# Refining a minibinder against a thiol-disulfide oxidoreductase

The starting design was an 88-residue minibinder with three helices, two of which lay against a thiol-disulfide oxidoreductase from Rhodobacterales. All structures and outcomes here were computed rather than measured, and real binding may differ.

Target sequence: MKNNSKPSTTVLFNGDCEICSKEICIYQSYGASEGLPIDFKDINNTDLNSFGLTRDETARQLHVLKNSELFVGVKAFVTLWNEMPKYRFLAKIFSLPGVAKIAQFFYYHVISLYLYKRDIKRLKT

Starting design: PKEEKRERKRELRRIARRLAAAIRELQALGENSEAMIIAKLLVLAPLFFALYLLMKLDDDDDDDEDEEEEEEDERIMDFAIHSFFNLP

Co-folded model of the target and the binder:
Amino acid sequence: MKNNSKPSTTVLFNGDCEICSKEICIYQSYGASEGLPIDFKDINNTDLNSFGLTRDETARQLHVLKNSELFVGVKAFVTLWNEMPKYRFLAKIFSLPGVAKIAQFFYYHVISLYLYKRDIKRLKT
Amino acid sequence: PKEEKRERKRELRRIARRLAAAIRELQALGENSEAMIIAKLLVLAPLFFALYLLMKLDDDDDDDEDEEEEEEDERIMDFAIHSFFNLP
């Protein structure tokens, strides 16, 4: 008998970002191979209004919905990594308050900014 | 002033290349132990910081450097991002 329940964890990622989609696809493949109840949704093919979110918000940082609670940025990655046995040690490290805060700074100001500049460069060609 | 900025960029690129090489060496060992993950993170953090500083110096420059140098910076950043998401 198939389980008719929705997955408890939904990952909102930007499929137009080549780097983002490449890395998220690795996680998606791992989750599928392990039968994990994780749903990956491309924000460009999803009705974000039903989540109460805008495209700009969801393109800027990873968003993860688990048990009706929304996690953003590094907290979203920690939530996702906790769902995947291979990555649980990583989730432990980035759950530490000092580490999480430093990681959020670098994620928001380094990785996110790089991806923005790269997307602008691609659009000019 | 422009020569000082150019020299700082060269220093940062040298640091970034050395840190990326260190990451490649750690990856070549093939271990996925908890200690190895921590070791990779300790090298990745300064790599990301060096790349961040390079990005800030590029933002302030009206004339871009050679496309080859800029492409190398992007390759190193892409490598760092991929290495981070594949730590285990």

The binder's second helix covered a hydrophobic surface that included target F89, I93, F94, F106 and V110. Its third helix set F84 and F85 among the target's aromatic rings and made polar contacts with target E23, Y114, R118 and K121. The binder's tail ended against target loop residues K86 and Y87.

## 1. Y52->M and D59->A

The first mutant altered two residues in the binder's second helix: Y52, which rested on target V110, and D59, which formed a salt bridge with target K117. Together, the changes were predicted to diminish binding greatly. The binder could no longer be placed reliably on the target. Losing an aromatic ring, a charge pair or both may have been responsible.

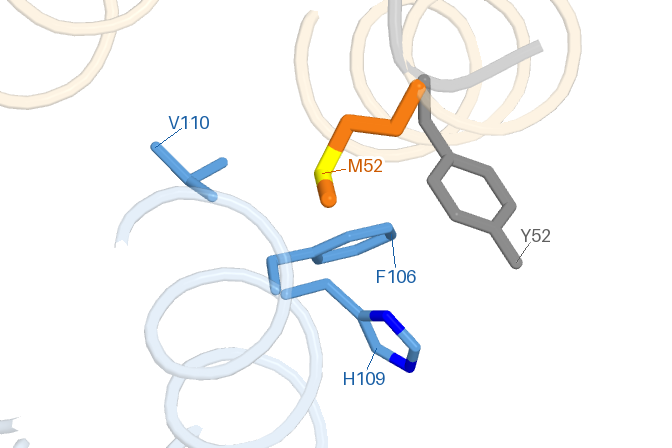
Y52->M beside target F106, H109 and V110, with the old side chain gray, the new one orange and target residues blue. These views use one predicted model apiece and draw its polar contacts as dashes; the text goes by what most predictions agree on, which may be fewer bonds.

## 2. I23->L

Binder I23, in the first helix, had no lasting contact with the target. With leucine there, the modelled interaction stayed about as strong. Leucine did not engage the target either, and probably stood in adequately for its isomer. The starting design remained the incumbent, the best so far and the parent of the next mutant.

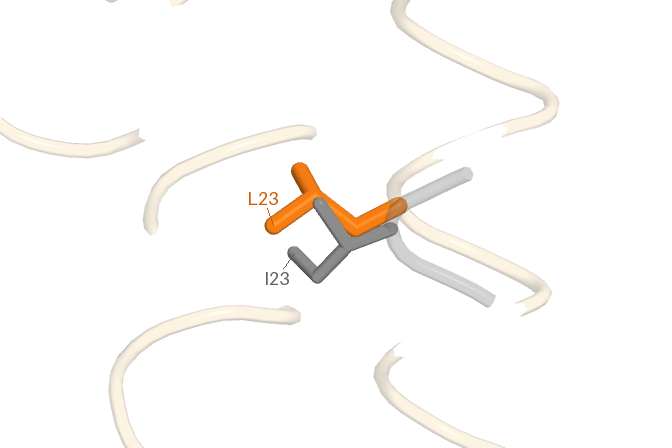
I23->L, with no target residue near enough to draw.

## 3. D59->E

This change lengthened binder D59, the partner of target K117, by one methylene group. It was computed to be neutral and was not kept. Glutamate made no steady contact, which suggested that the salt bridge was dispensable and cast suspicion on the Y52 change in the first mutant.

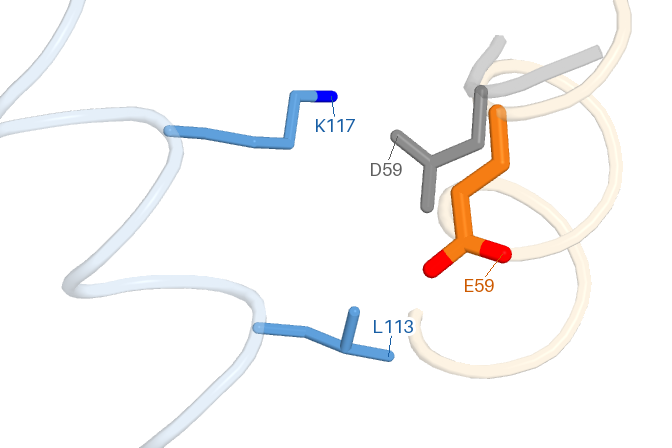
D59->E near target L113 and K117.

## 4. A20->M

Binder A20 sat in the first helix without a regular partner on the target. Methionine was predicted to boost binding, and this mutant became the incumbent.

M20 had no steady target contact either, but the interface shifted. Binder I81 gained contact with target L115, while binder D59 lost its bridge to target K117 and binder E74 lost its bonds to target Y114 and K121. The larger side chain may have adjusted how the helices packed together, though the contacts alone did not explain the gain.

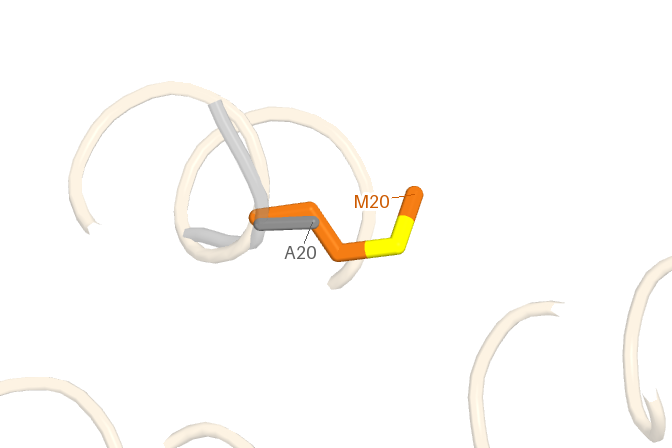
A20->M, with no target residue within drawing range.

## 5. L41->Y

In the second helix, binder L41 nestled against target I93 and F94. When it became tyrosine, the modelled interaction got much weaker. The ring touched target L90 and F94, and binder F48 reached target V110, but binder H82 and F85 lost their respective contacts with target E23 and Y27. Making room for the ring probably disturbed the seating of the third helix.

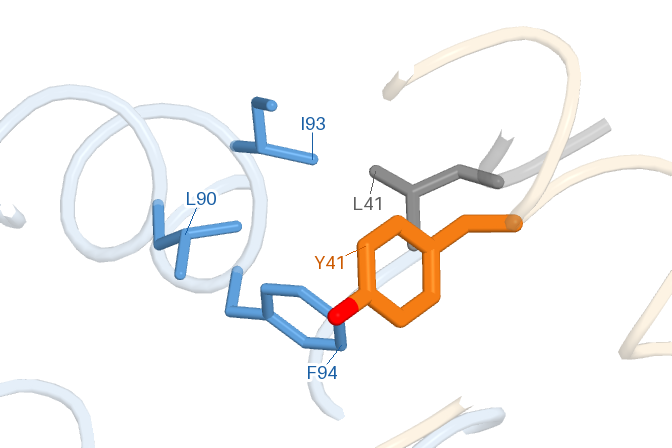
L41->Y among target L90, I93 and F94.

## 6. L41->A

The same leucine, still against target I93 and F94 in the incumbent, was next shortened to alanine. Predicted binding hardly moved, so leucine stayed. A41 had no steady contact, but binder F48 met target F106, binder F84 met target I111, and a backbone hydrogen bond linked binder F85 with target Y27. These gains may have offset the missing side chain.

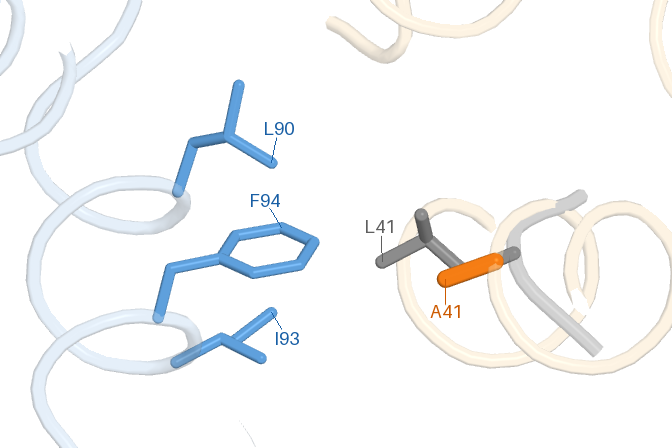
L41->A beside target L90, I93 and F94.

## 7. L41->R

Arginine then took the place of binder L41 next to target I93 and F94. The change was computed to be highly unfavorable, and no dependable arrangement of the complex emerged. A long, charged side chain likely fitted poorly here, since hydrophobic neighbors cannot replace the water that a charge gives up on burial.

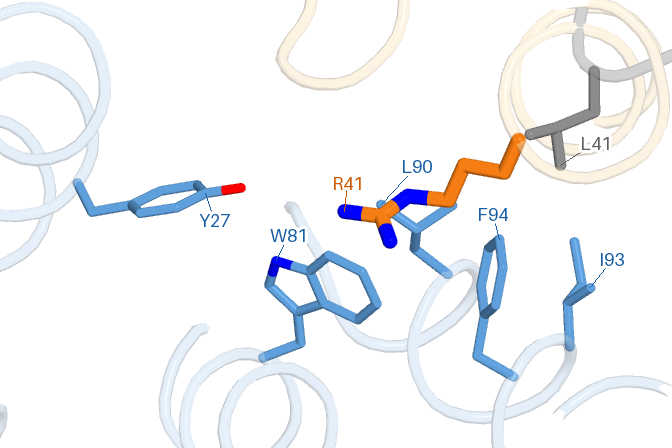
L41->R laid onto the incumbent's pose, with target Y27, W81, L90, I93 and F94.

## 8. E74->W

Binder E74, in the third helix, only grazed target Y114 at this stage. Tryptophan was predicted to diminish binding sharply. It lay against target Y114 and R118, but binder D78 lost its hydrogen bond to that tyrosine and binder M55 left target V110. Wedging in the large ring may have unsettled the surrounding fit, a reminder that a new contact can cost more than it brings.

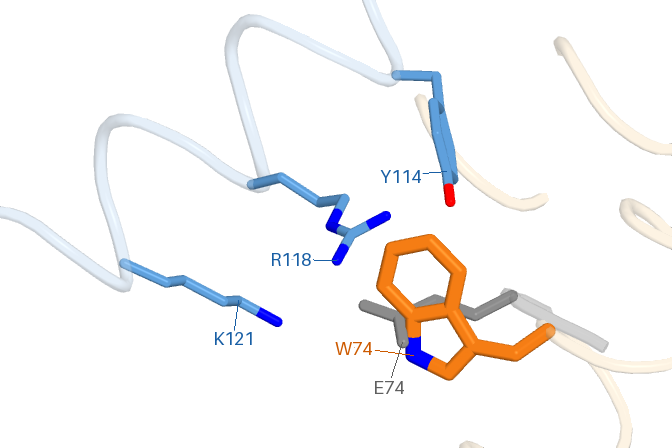
E74->W near target Y114, R118 and K121.

## 9. D78->K

One helical turn along, binder D78 made a hydrogen bond with target Y114 and a salt bridge with target R118. Reversing its charge with lysine strengthened the modelled interaction, and K78 joined M20 in the incumbent.

The lysine leaned on target I19, although its positive charge lay close to that of R118. Binder E74 gained a hydrogen bond to target Y114, and binder F48 settled on target F106. Lysine has a long hydrocarbon stem, and its packing, along with these adjustments, plausibly outweighed the repulsion.

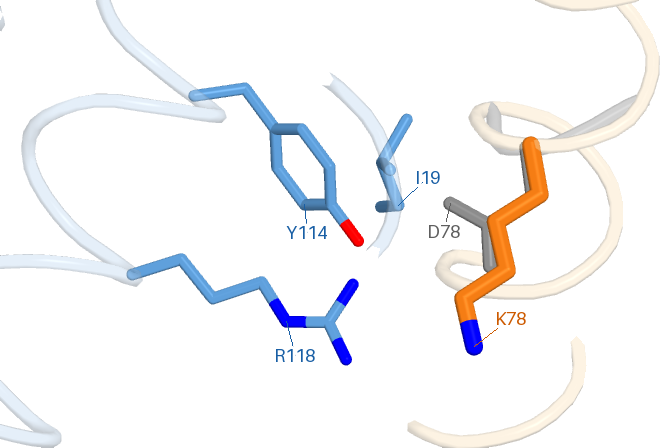
D78->K beside target I19, Y114 and R118.

## 10. E34->I and K78->L

Two charged binder residues became hydrophobic: E34, which lay on target F89 from the second helix, and K78, which touched target I19 near R118. The pair was computed to be strongly unfavorable. The binder's placement became uncertain, leaving no contacts to interpret. Either site may need a polar tip that can face water, but the two effects could not be separated.

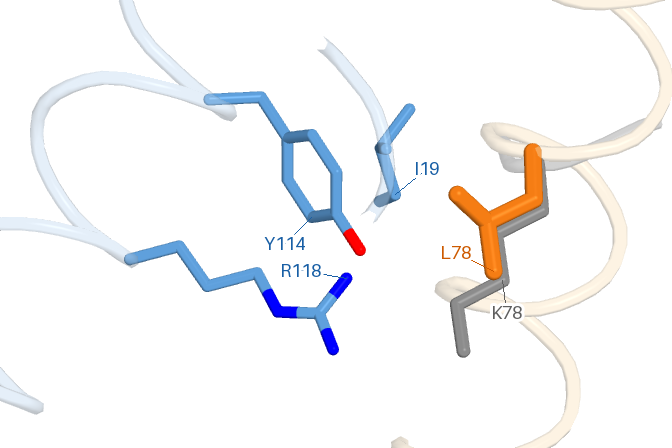
K78->L laid onto the incumbent's pose, with target I19, Y114 and R118.

## 11. L51->P

Binder L51, within the second helix, just brushed target V110. Proline made the modelled interaction far weaker, and no trustworthy pose was found. Because proline lacks the backbone hydrogen that helical bonding requires, it probably distorted a helix that carried much of the interface.

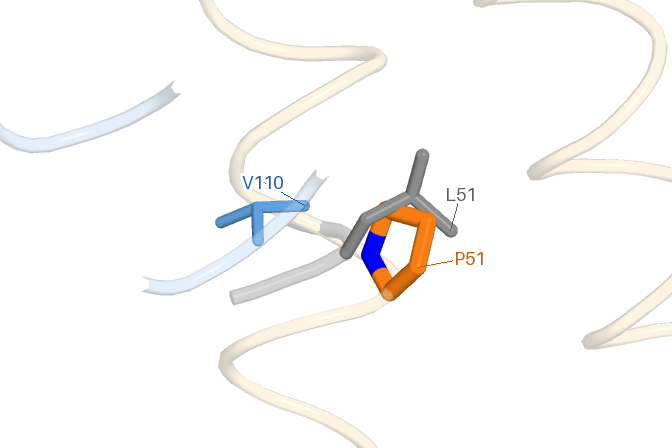
L51->P laid onto the incumbent's pose, near target V110.

## 12. P88->W

At the binder's C-terminus, P88 touched target K86, Y87 and L90. Replacing it with tryptophan was predicted to diminish binding severely. W88 kept K86 and Y87 and added a hydrogen bond to the K86 backbone, but it lost L90, and binder H82 no longer packed against target E23. The bulky end residue may have levered the third helix out of position.

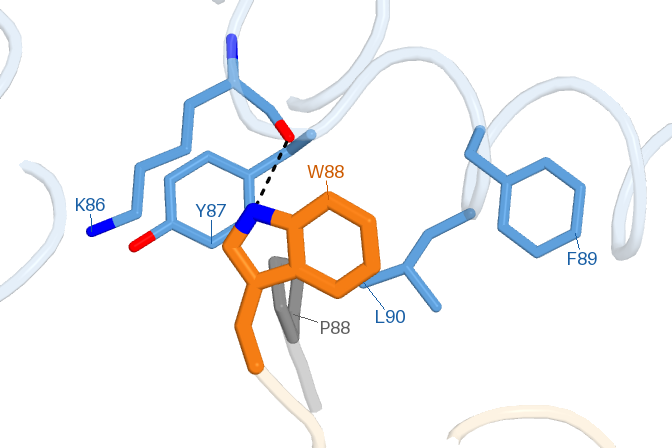
P88->W beside target K86, Y87, F89 and L90.

## 13. E74->F

By now binder E74 both leaned on and hydrogen-bonded to target Y114, and formed a salt bridge with target R118. Phenylalanine was computed to be roughly neutral and was not adopted. F74 made no steady contact, and the binder took a different pose. That shift may have avoided the crowding suspected with tryptophan, although the two mutants also had different parents.

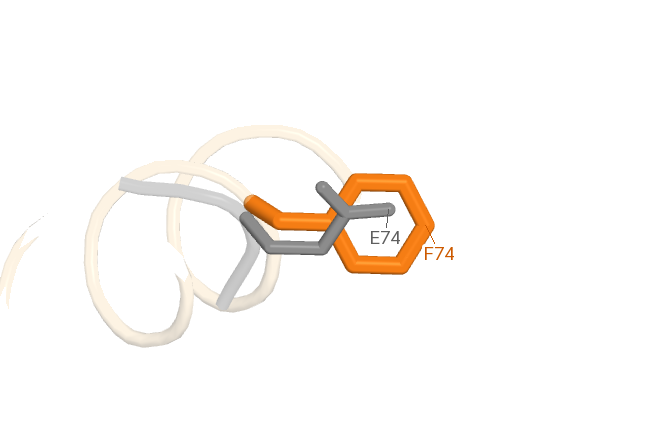
E74->F, with the old binder laid onto the new pose and no target residue close enough to draw.

## 14. F48->L and P88->A

Binder F48, in the second helix, rested on target F106 and I111, while binder P88 met target K86, Y87 and L90. Changing both was predicted to boost binding, and both passed into the new incumbent.

L48 kept the same partners, and A88 retained Y87 and L90. Binder F84 gained target F77 and I111, and binder F85 gained a backbone hydrogen bond with target Y27. Smaller side chains may have let the third helix settle more closely, but neither change could be credited alone.

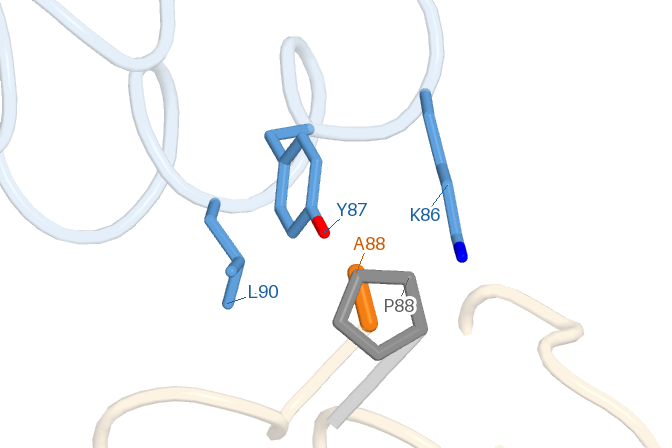
P88->A near target K86, Y87 and L90.

## 15. M55->G

Binder M55, in the second helix, covered target V110 and L113. Removing its side chain left the modelled interaction much the same, and methionine was retained. Glycine had no steady contact, so this part of the hydrophobic patch apparently contributed little.

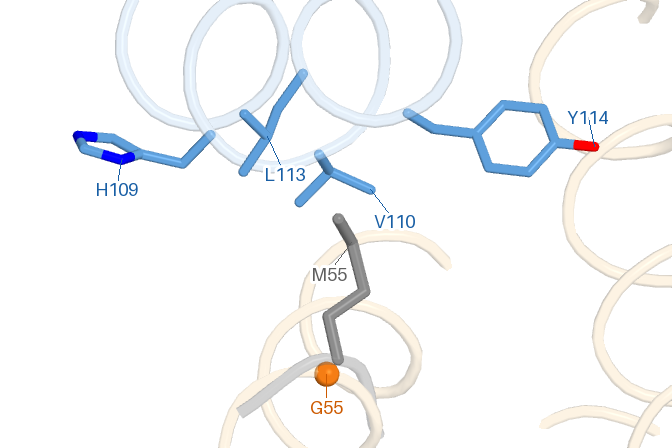
M55->G beside target H109, V110, L113 and Y114.

## 16. K2->P

Binder K2 began the first helix and had no consistent target contact. Proline made no appreciable difference to predicted binding and was not carried forward. It likewise stayed off the target. Unlike position 51, this site lay in a helix's first turn, where proline's missing backbone hydrogen was probably not needed.

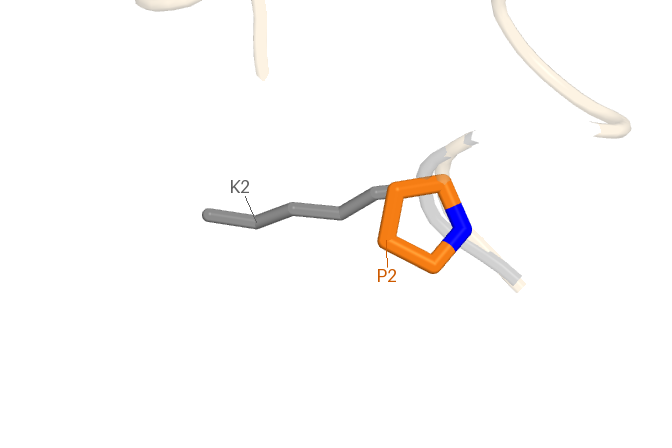
K2->P, with no target residue near enough to show.

## 17. L41->I

Binder L41, now resting on target F94, was exchanged for isoleucine. This was computed to be unfavorable. I41 touched both I93 and F94 of the target, but binder F84 lost its own contact with F94. Isoleucine branches closer to the backbone than leucine, and that shape may have interfered with neighboring packing in a way that the small alanine had not.

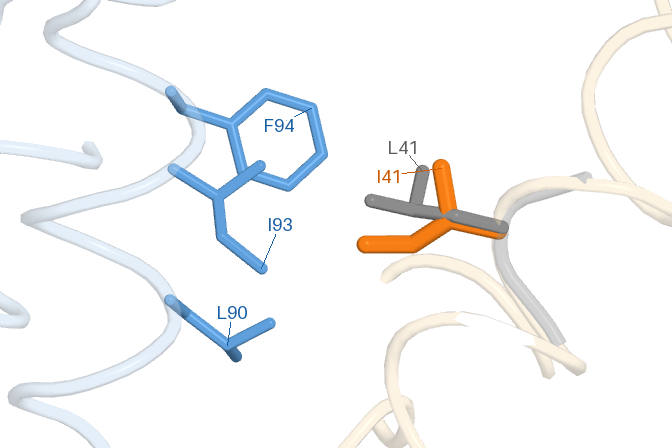
L41->I among target L90, I93 and F94.

## 18. P1->S and E65->P

Binder P1 lay at the N-terminus and E65 in the loop before the third helix, neither in steady contact with the target. The modelled interaction was essentially unchanged, and the incumbent stood. The new residues did not engage the target either, and these loop positions presumably accommodated them easily.

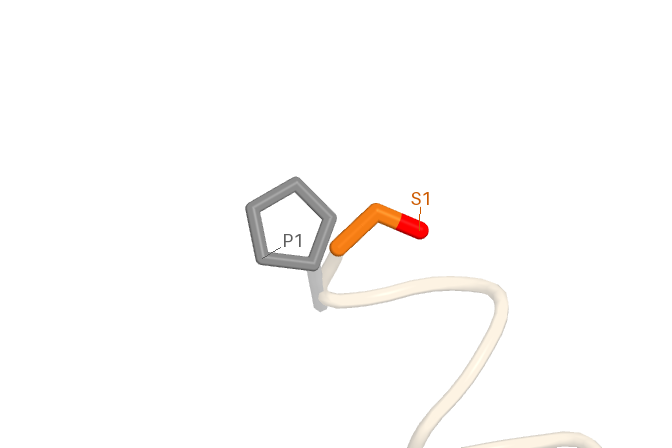
P1->S, with no target residue close enough to appear.

## The resulting design and its lessons

The best design was mutant 14, which carried A20->M, F48->L, D78->K and P88->A. Together these were predicted to boost binding greatly over the start, and the interface was modelled with confidence.

Final design: PKEEKRERKRELRRIARRLMAAIRELQALGENSEAMIIAKLLVLAPLLFALYLLMKLDDDDDDDEDEEEEEEDERIMKFAIHSFFNLA

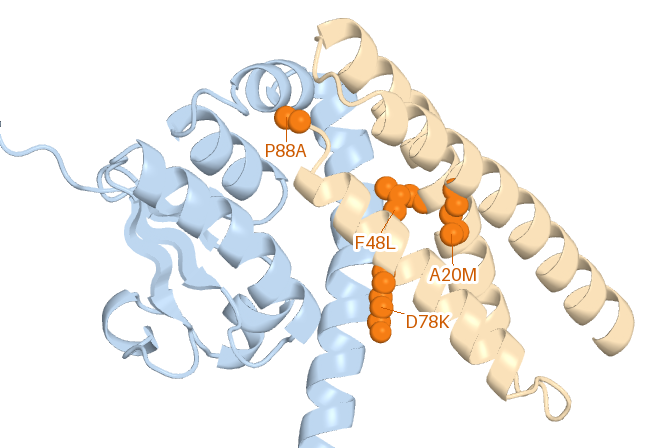
The whole final complex, with the target pale blue, the binder pale orange and the side chains that differ from the start as orange spheres.

The predictions favored a broad, closely fitted hydrophobic face. On the binder's second helix, E34, I37 and I38 gathered around target F89, L41 met target F94, and L48, F49 and Y52 covered the target helix from F105 to I111. On the third, M77 and I81 flanked target Y114, while the rings of F84 and F85 lay among target Y27, F77, W81 and F94. Binder H82 and N86 supplied hydrogen bonds to target E23, and binder E74 paired with target Y114 and R118. Many of these positions were never varied, so their importance was inferred from contacts alone.

Where alternatives were tried, the predictions favored methionine at binder position 20, lysine at 78, and leucine at 48 together with alanine at 88. Position 41 suited leucine and tolerated alanine, while the contacts of M55 and D59 appeared expendable. The changes to avoid were tyrosine, arginine or isoleucine at 41, tryptophan at 74 or 88, proline inside the second helix, and the pairings of Y52->M with D59->A and E34->I with K78->L. Overall, the modelled target preferred side chains that left the binder's third helix well seated over those that added local contact at its expense.